User: The target is the Asp23/Gls24 family envelope stress response protein from Actinomycetes.

Target sequence: MAEQPGKQQTATPADIVAEAVGSVPGVAGLHSGMFGEVGTYLPGRRVSGVRLSEGVTEVHVTLHFGAPVRQTAAQIRDVVATMVGGRVDVTVEDVVAPGYELDTEGSSRA

Starting binder: NFLFDKKALASMNFKEAFRAWKMLFGIIASGKPVDWKLLEKTVDFHYDLLMKKGNKKEKKLVREFNPYFKEQIALN

Here is the predicted structure of the unmutated complex.
Amino acid sequence: MAEQPGKQQTATPADIVAEAVGSVPGVAGLHSGMFGEVGTYLPGRRVSGVRLSEGVTEVHVTLHFGAPVRQTAAQIRDVVATMVGGRVDVTVEDVVAPGYELDTEGSSRA
Amino acid sequence: NFLFDKKALASMNFKEAFRAWKMLFGIIASGKPVDWKLLEKTVDFHYDLLMKKGNKKEKKLVREFNPYFKEQIALN
């Protein structure tokens, strides 16, 4: 039985950007936008939080509580700019404490 | 932008209002010119609103977040 090469292992520009953004200190993760609208559609899958347009790359993130917000966003822009060459727009959608989810724990649990 | 709309914010429950407050970090992160005076007033309005809406535990969280917010504004 042959393995299915290529599909799961193909790194697209969106994959490379997402991985790099996720490695910036202070980034908790990529964020797909308030309504799930931010992402890159690929064959059989989607990369959340990255939108590639002609001349503009958008990344949407959640930061960790305590991160220096303006500096972290600038670092994300710098890192992504080395990969894509165009303008990079960074949106911070949320800030969260590590391991803390107020909305779920505070309202639903005894 | 509903983040500056006092009527919309007043109609929110705590969960929604806290999320809206945190979204103001997006303005700080934008890399674009920021009206820091207006932003600080808006952050303060959100804080006051959340302190009115929240229970004891929620108010504690708001108090913990506020210094972090103010620090991000003061850096600029």
């Amino acid at each position: 039985m042959a393995e299915q090469p290529g599909k799961q292992q193909t790194a697209t520009p969106a994959d490379i950007v997402a991985e790099a953004v996720g490695s910036v200190p202070g980034v908790a993760g990529l964020h797909s936008g308030m309504f799930g609208e931010v992402g890159t559609y690929l064959p059989g899958r989607r990369v959340s939080g990255v939108r590639l347009s002609e001349g503009v790359t958008e990344v949407h993130v959640t930061l960790h509580f305590g991160a220096p917000v303006r500096q972290t966003a600038a670092q994300i822009r710098d890192v992504v700019a080395t990969m894509v060459g165009g303008r990079v727009d960074v949106t911070v959608e949320d800030v969260v404490a590590p391991g803390y989810e107020l909305d779920t724990e505070g309202s639903s649990r005894a | 932008n509903f983040l500056f709309d006092k009527k919309a914010l007043a109609s929110m429950n705590f969960k929604e209002a806290f999320r809206a407050w945190k979204m103001l970090f997006g303005i700080i992160a934008s890399g674009k010119p920021v009206d820091w005076k207006l932003l600080e007033k808006t952050v303060d309005f959100h804080y006051d609103l959340l302190m009115k809406k929240g229970n004891k535990k929620e108010k504690k969280l708001v108090r913990e977040f506020n210094p972090y917010f103010k620090e991000q504004i003061a850096l600029n």

Reply: Every structure and effect described here is a prediction, and none comes from a binding measurement.

User: What does F25Y do in the binder's second helix?

Reply: The design is predicted to bind far worse. F25 rests against target V69 and V95, whereas the tyrosine version cannot be placed with confidence. The added hydroxyl probably fits poorly between these nonpolar side chains. The starting binder remains the incumbent, the design to beat.

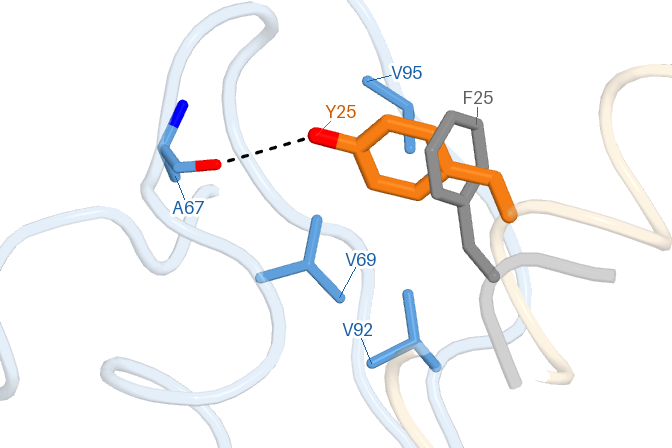
F25Y near target V69, V92 and V95, with the old side chain gray, the new one orange and target residues blue. Only one of the repeated predictions is pictured each time, with dashes for its possible hydrogen bonds; the description keeps to bonds found in a majority of the models.

User: And Y68E, in the fourth helix?

Reply: Predicted affinity falls sharply. Y68 covers target F65, G66, A67 and V95 and hydrogen-bonds to the A67 backbone. Glutamate keeps the F65 contact and bonds to the G66 backbone instead, but seems a poor substitute for a broad ring on this largely nonpolar surface.

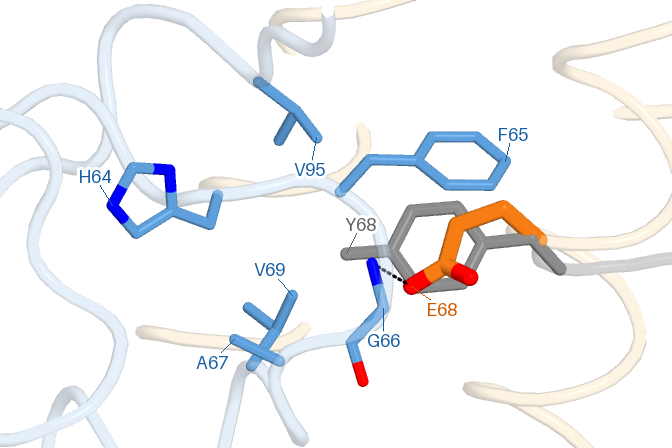
Y68E with target F65, G66, A67 and V95.

User: What about E64K, one turn earlier?

Reply: This design is predicted to bind better. E64 only grazes target F65, while lysine lies against both F65 and Y100, so the gain may come from engaging the two rings. Elsewhere, binder R19 gives up its hydrogen bond to target H31 and takes over the target M34 contact from binder M23. E64K is carried forward in the new incumbent.

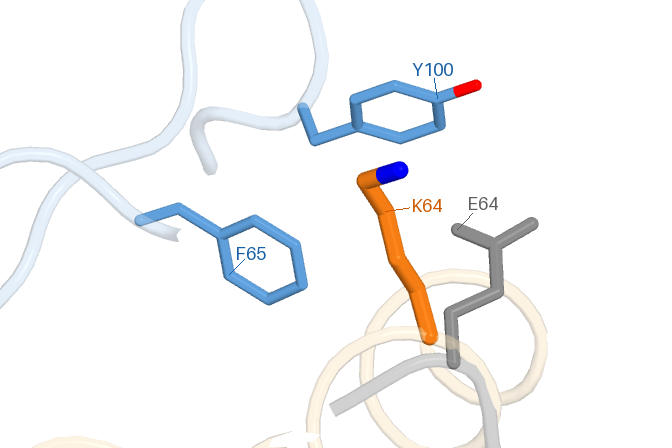
E64K beside target F65 and Y100.

User: How do K22L and F65T fare together?

Reply: Predicted affinity drops steeply, and no reliable complex emerges. Binder K22 forms a salt bridge with target D94 and a hydrogen bond to the V95 backbone, neither of which a leucine side chain can make. Binder F65 meets target F65 and V95, and threonine offers much less surface. Either replacement could be responsible.

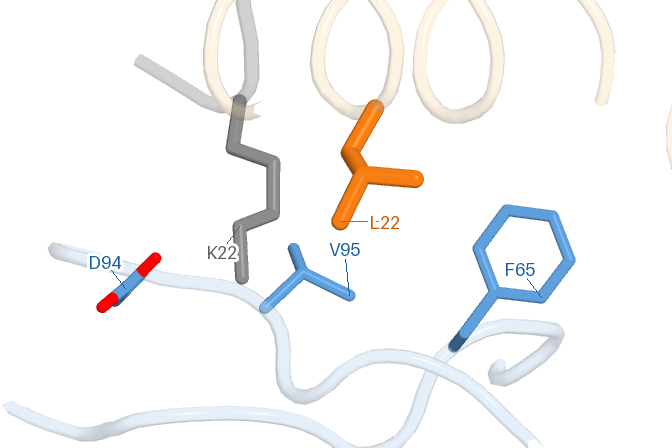
K22L with target F65, D94 and V95.

User: What happens with Y68M?

Reply: It is predicted to bind much worse. Methionine still touches target F65, G66 and V95, but loses the hydrogen bond to the A67 backbone, even though binder Q72 picks one up there. As with glutamate, a flexible chain apparently cannot stand in for tyrosine's ring and hydroxyl.

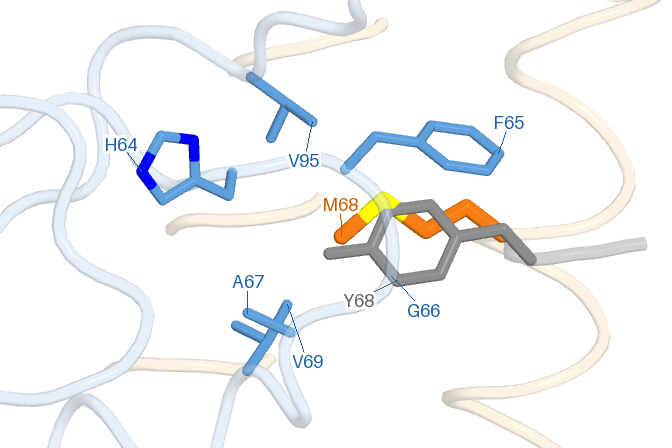
Y68M among target F65, G66, A67 and V95.

User: And F14S, in the second helix?

Reply: The predicted loss of affinity is large, and the binder's position becomes uncertain. F14 leans on target L102. Small, polar serine removes hydrophobic bulk that may serve this contact or the binder's own fold.

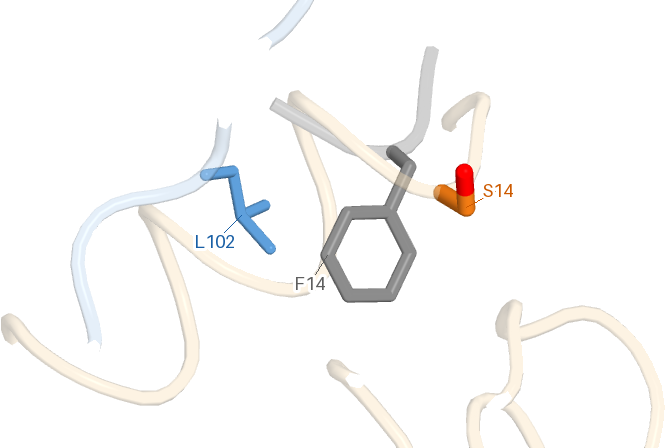
F14S near target L102.

User: What does K15R do next door?

Reply: Predicted affinity falls a long way. K15 forms a salt bridge with target E105, whereas arginine finds no lasting partner. The binder shifts, losing among other contacts the hydrogen bond from its K22 to the target V95 backbone. The contacts do not reveal why so similar a residue moves it.

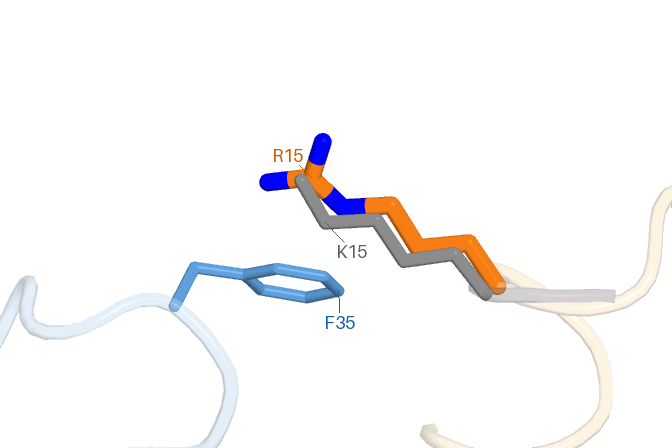
K15R with target F35, the old binder laid onto the new pose.

User: How about I28L, further along that helix?

Reply: The design is predicted to bind worse. I28 touches target V69 and R70, and its backbone hydrogen-bonds to R70. Leucine keeps only the V69 contact. The two side chains are equal in size, which suggests that isoleucine's branching suits this spot.

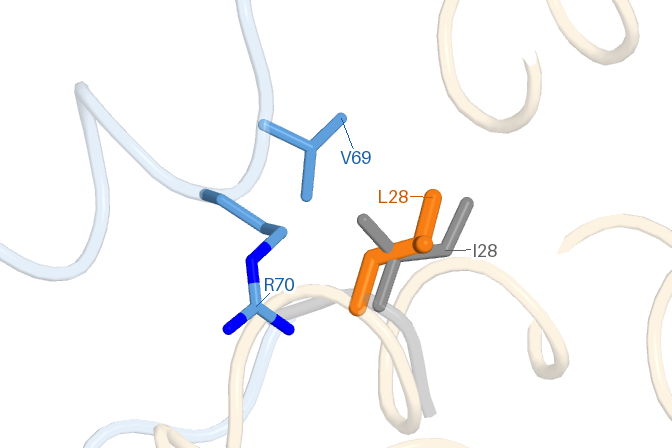
I28L beside target V69 and R70.

User: What comes of A29S with Q72T?

Reply: Together they are predicted to bind far worse. In the second helix, S29 stays against target V92 and bonds to its backbone, but lacks alanine's backbone hydrogen bond to target R77. In the fourth, T72 still touches target V69 but loses glutamine's bond to its backbone. The binder shifts, and its I28 loses the V69 contact and the R70 bond. The two effects cannot be separated.

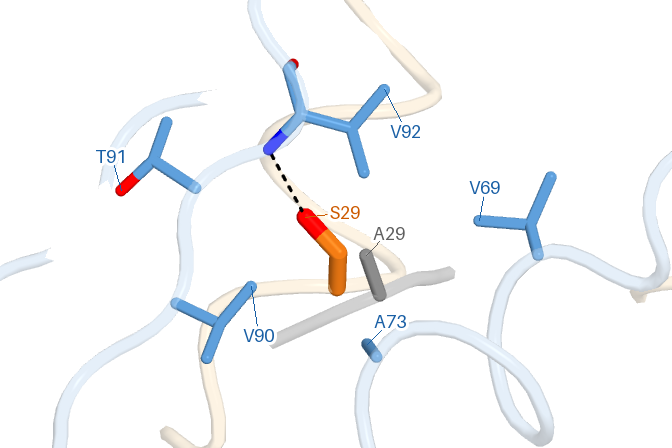
A29S near target V69, A73 and V92.

User: And I28S?

Reply: Predicted affinity falls heavily. Serine leaves target V69 and merely brushes R70, while neighboring binder A29 loses target V92. Since leucine retains V69 and costs less, position 28 appears to need hydrophobic bulk first and the proper shape second.

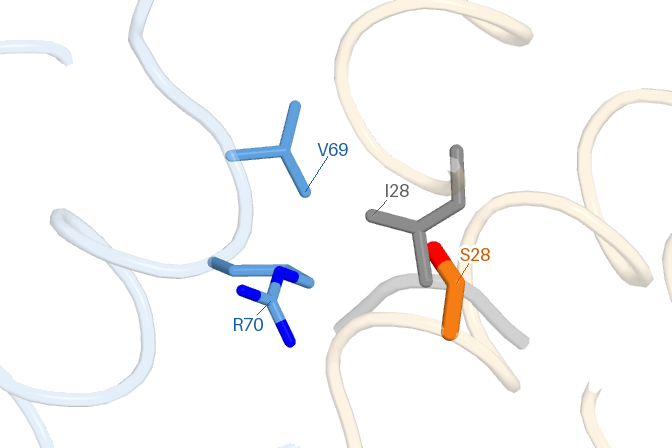
I28S beside target V69 and R70.

User: What about E58D with L61M, in the fourth helix?

Reply: Predicted affinity is about unchanged, so the incumbent stays. E58 only skims target L102, and the shorter aspartate has no regular contact. M61 keeps leucine's contact with target Y100 but lets go of L102, suggesting that L102 is dispensable for these two positions.

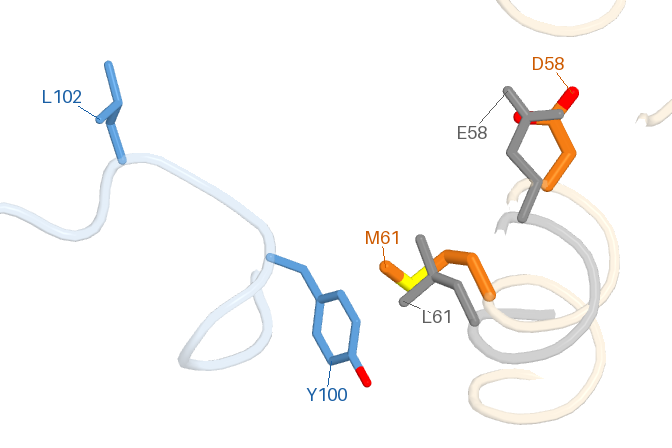
L61M and E58D near target Y100 and L102.

User: How does F14L with K64D compare?

Reply: It is predicted to bind about as well as the incumbent and is not kept. L14 loses target L102, so the trouble with serine may be lost hydrophobic bulk more than that contact. D64 leaves target F65 but touches and hydrogen-bonds to Y100, which binder K60 and F65 now also reach. The replacements may offset each other, but engaging Y100 looks more important at 64 than positive charge.

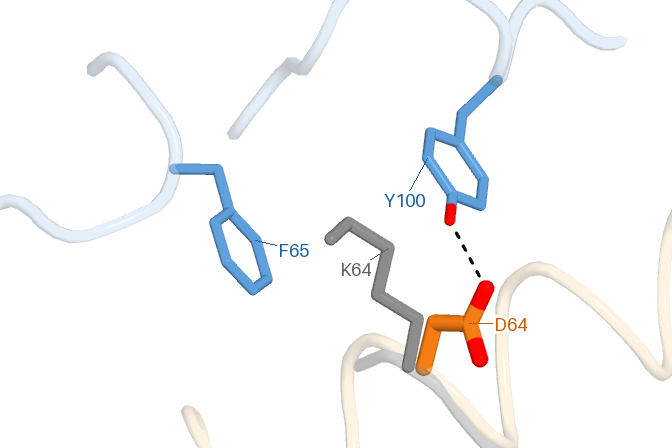
K64D beside target F65 and Y100.

User: And K15H?

Reply: Predicted affinity holds about level, and the incumbent stands. Histidine gives up the salt bridge with target E105 and settles against L102. That bridge therefore seems optional, and its loss alone is unlikely to explain the arginine result.

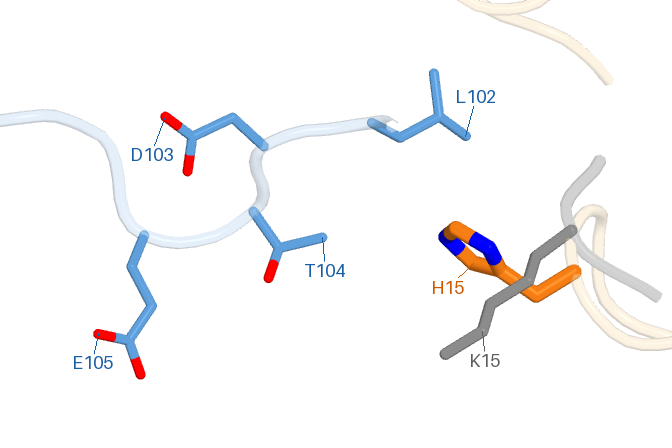
K15H near target L102 and E105.

User: What do K22R and L61I do?

Reply: The pair is predicted to bind better. R22 preserves lysine's salt bridge with target D94 and its bond to the V95 backbone, while I61 keeps target Y100 and drops L102. Binder R19 now forms its own salt bridge with D94 and a hydrogen bond to the target E93 backbone. Two arginines around one aspartate could explain the gain, though neither replacement can be credited alone. Both join E64K in the new incumbent.

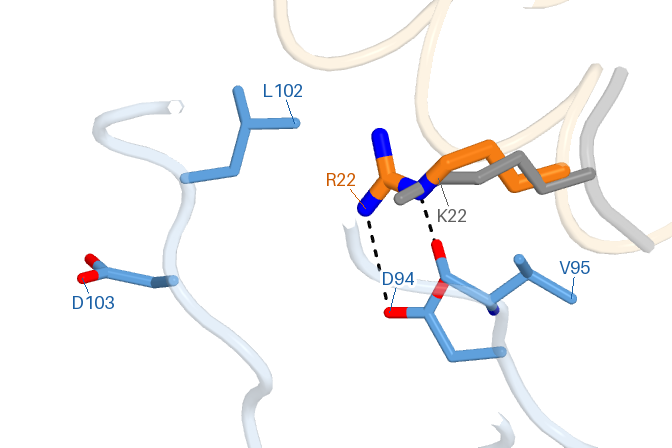
K22R with target D94, V95, L102 and D103.

User: What is the effect of Q72K?

Reply: Predicted affinity plunges, with no dependable binding arrangement. Q72 lies against target V69 and hydrogen-bonds to its backbone. Its amide can accept a hydrogen bond as well as donate one, whereas lysine only donates and brings positive charge near target R70. The shorter threonine also lacks this bond, so glutamine's reach and chemistry may both matter.

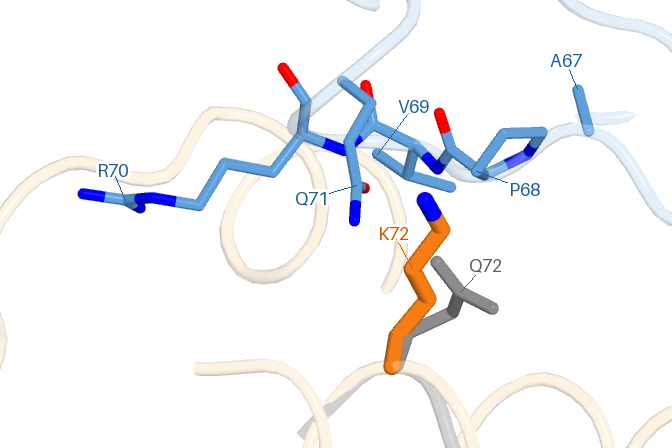
Q72K near target P68, V69 and R70, the variant laid onto the earlier design's pose.

User: And R19N, in the second helix?

Reply: This design is predicted to bind far worse, and where it sits is unclear. Asparagine is neutral and much shorter, so it probably cannot reproduce R19's salt bridge with target D94 or its reach to the E93 backbone.

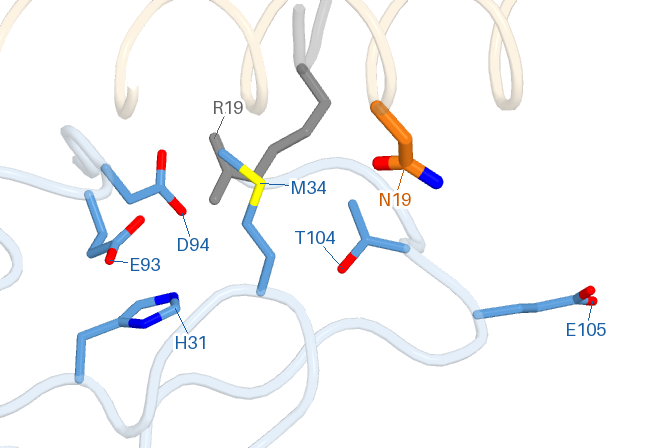
R19N near target H31, M34, E93 and D94.

User: How does A29V with Y68F turn out?

Reply: There is a large fall in predicted affinity, and no convincing complex. Valine may crowd the spot where binder A29 meets target V92. Phenylalanine keeps the ring at 68 but lacks the hydroxyl that can bond to the target A67 backbone. Either or both could matter.

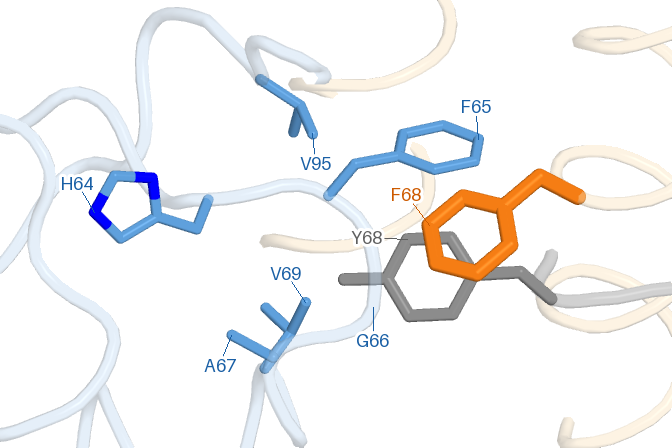
Y68F with target F65, G66, A67 and V95.

User: And R22E with Y68F?

Reply: This pair is predicted to bind much worse, and its placement is unresolved. Glutamate puts a negative charge where binder R22 pairs with target D94, which should repel. Because Y68F again has a partner replacement, the cost of removing the hydroxyl alone remains unknown.

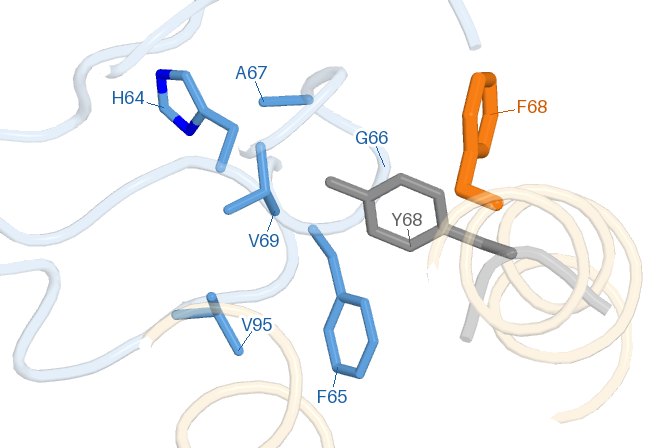
Y68F near target H64, F65, A67 and V69.

User: What about R22K with I61E?

Reply: Predicted affinity falls markedly. K22 keeps the bonds to target D94 and V95, but E61 loses target Y100, and binder R19 loses D94. Lysine at 22 is tolerated in earlier incumbents, which casts suspicion on the charge at 61, although the replacements are not isolated.

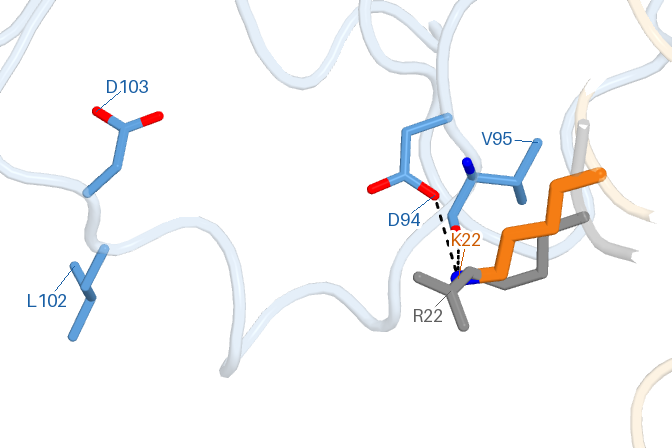
R22K with target D94, V95, L102 and D103.

User: Which design is best overall?

Reply: The incumbent carrying K22R, L61I and E64K, which is predicted to bind far better than the starting binder and has a confidently modelled interface.

Its sequence: NFLFDKKALASMNFKEAFRAWRMLFGIIASGKPVDWKLLEKTVDFHYDLLMKKGNKKEKKIVRKFNPYFKEQIALN

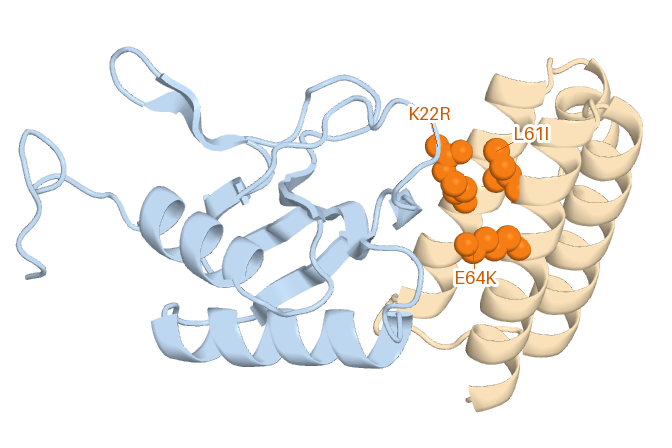
The whole final complex, with the target pale blue, the binder pale orange and side chains that differ from the start as orange spheres.

User: What does this target want from a binder?

Reply: The predictions favor nonpolar cover for target V69, V92 and V95, supplied by binder F25, I28, a small A29 and the rings of F65 and Y68. Around that patch they favor specific polar partners: arginines at binder 19 and 22 for target D94, and Y68 and Q72 for the backbone of target A67 and V69. Target Y100 suits a hydrophobic residue at binder 61 and a side chain that reaches it from 64. Binder 14 appears to need hydrophobic bulk, while 15 accepts lysine or histidine.

They disfavor a hydroxyl on F25, serine at 14 or 28, leucine at 28, arginine at 15, asparagine at 19, glutamate or methionine at 68 and lysine at 72. Evidence from paired replacements also cautions against losing the positive charge at 22, shrinking 65, enlarging 29 or placing an acid at 61.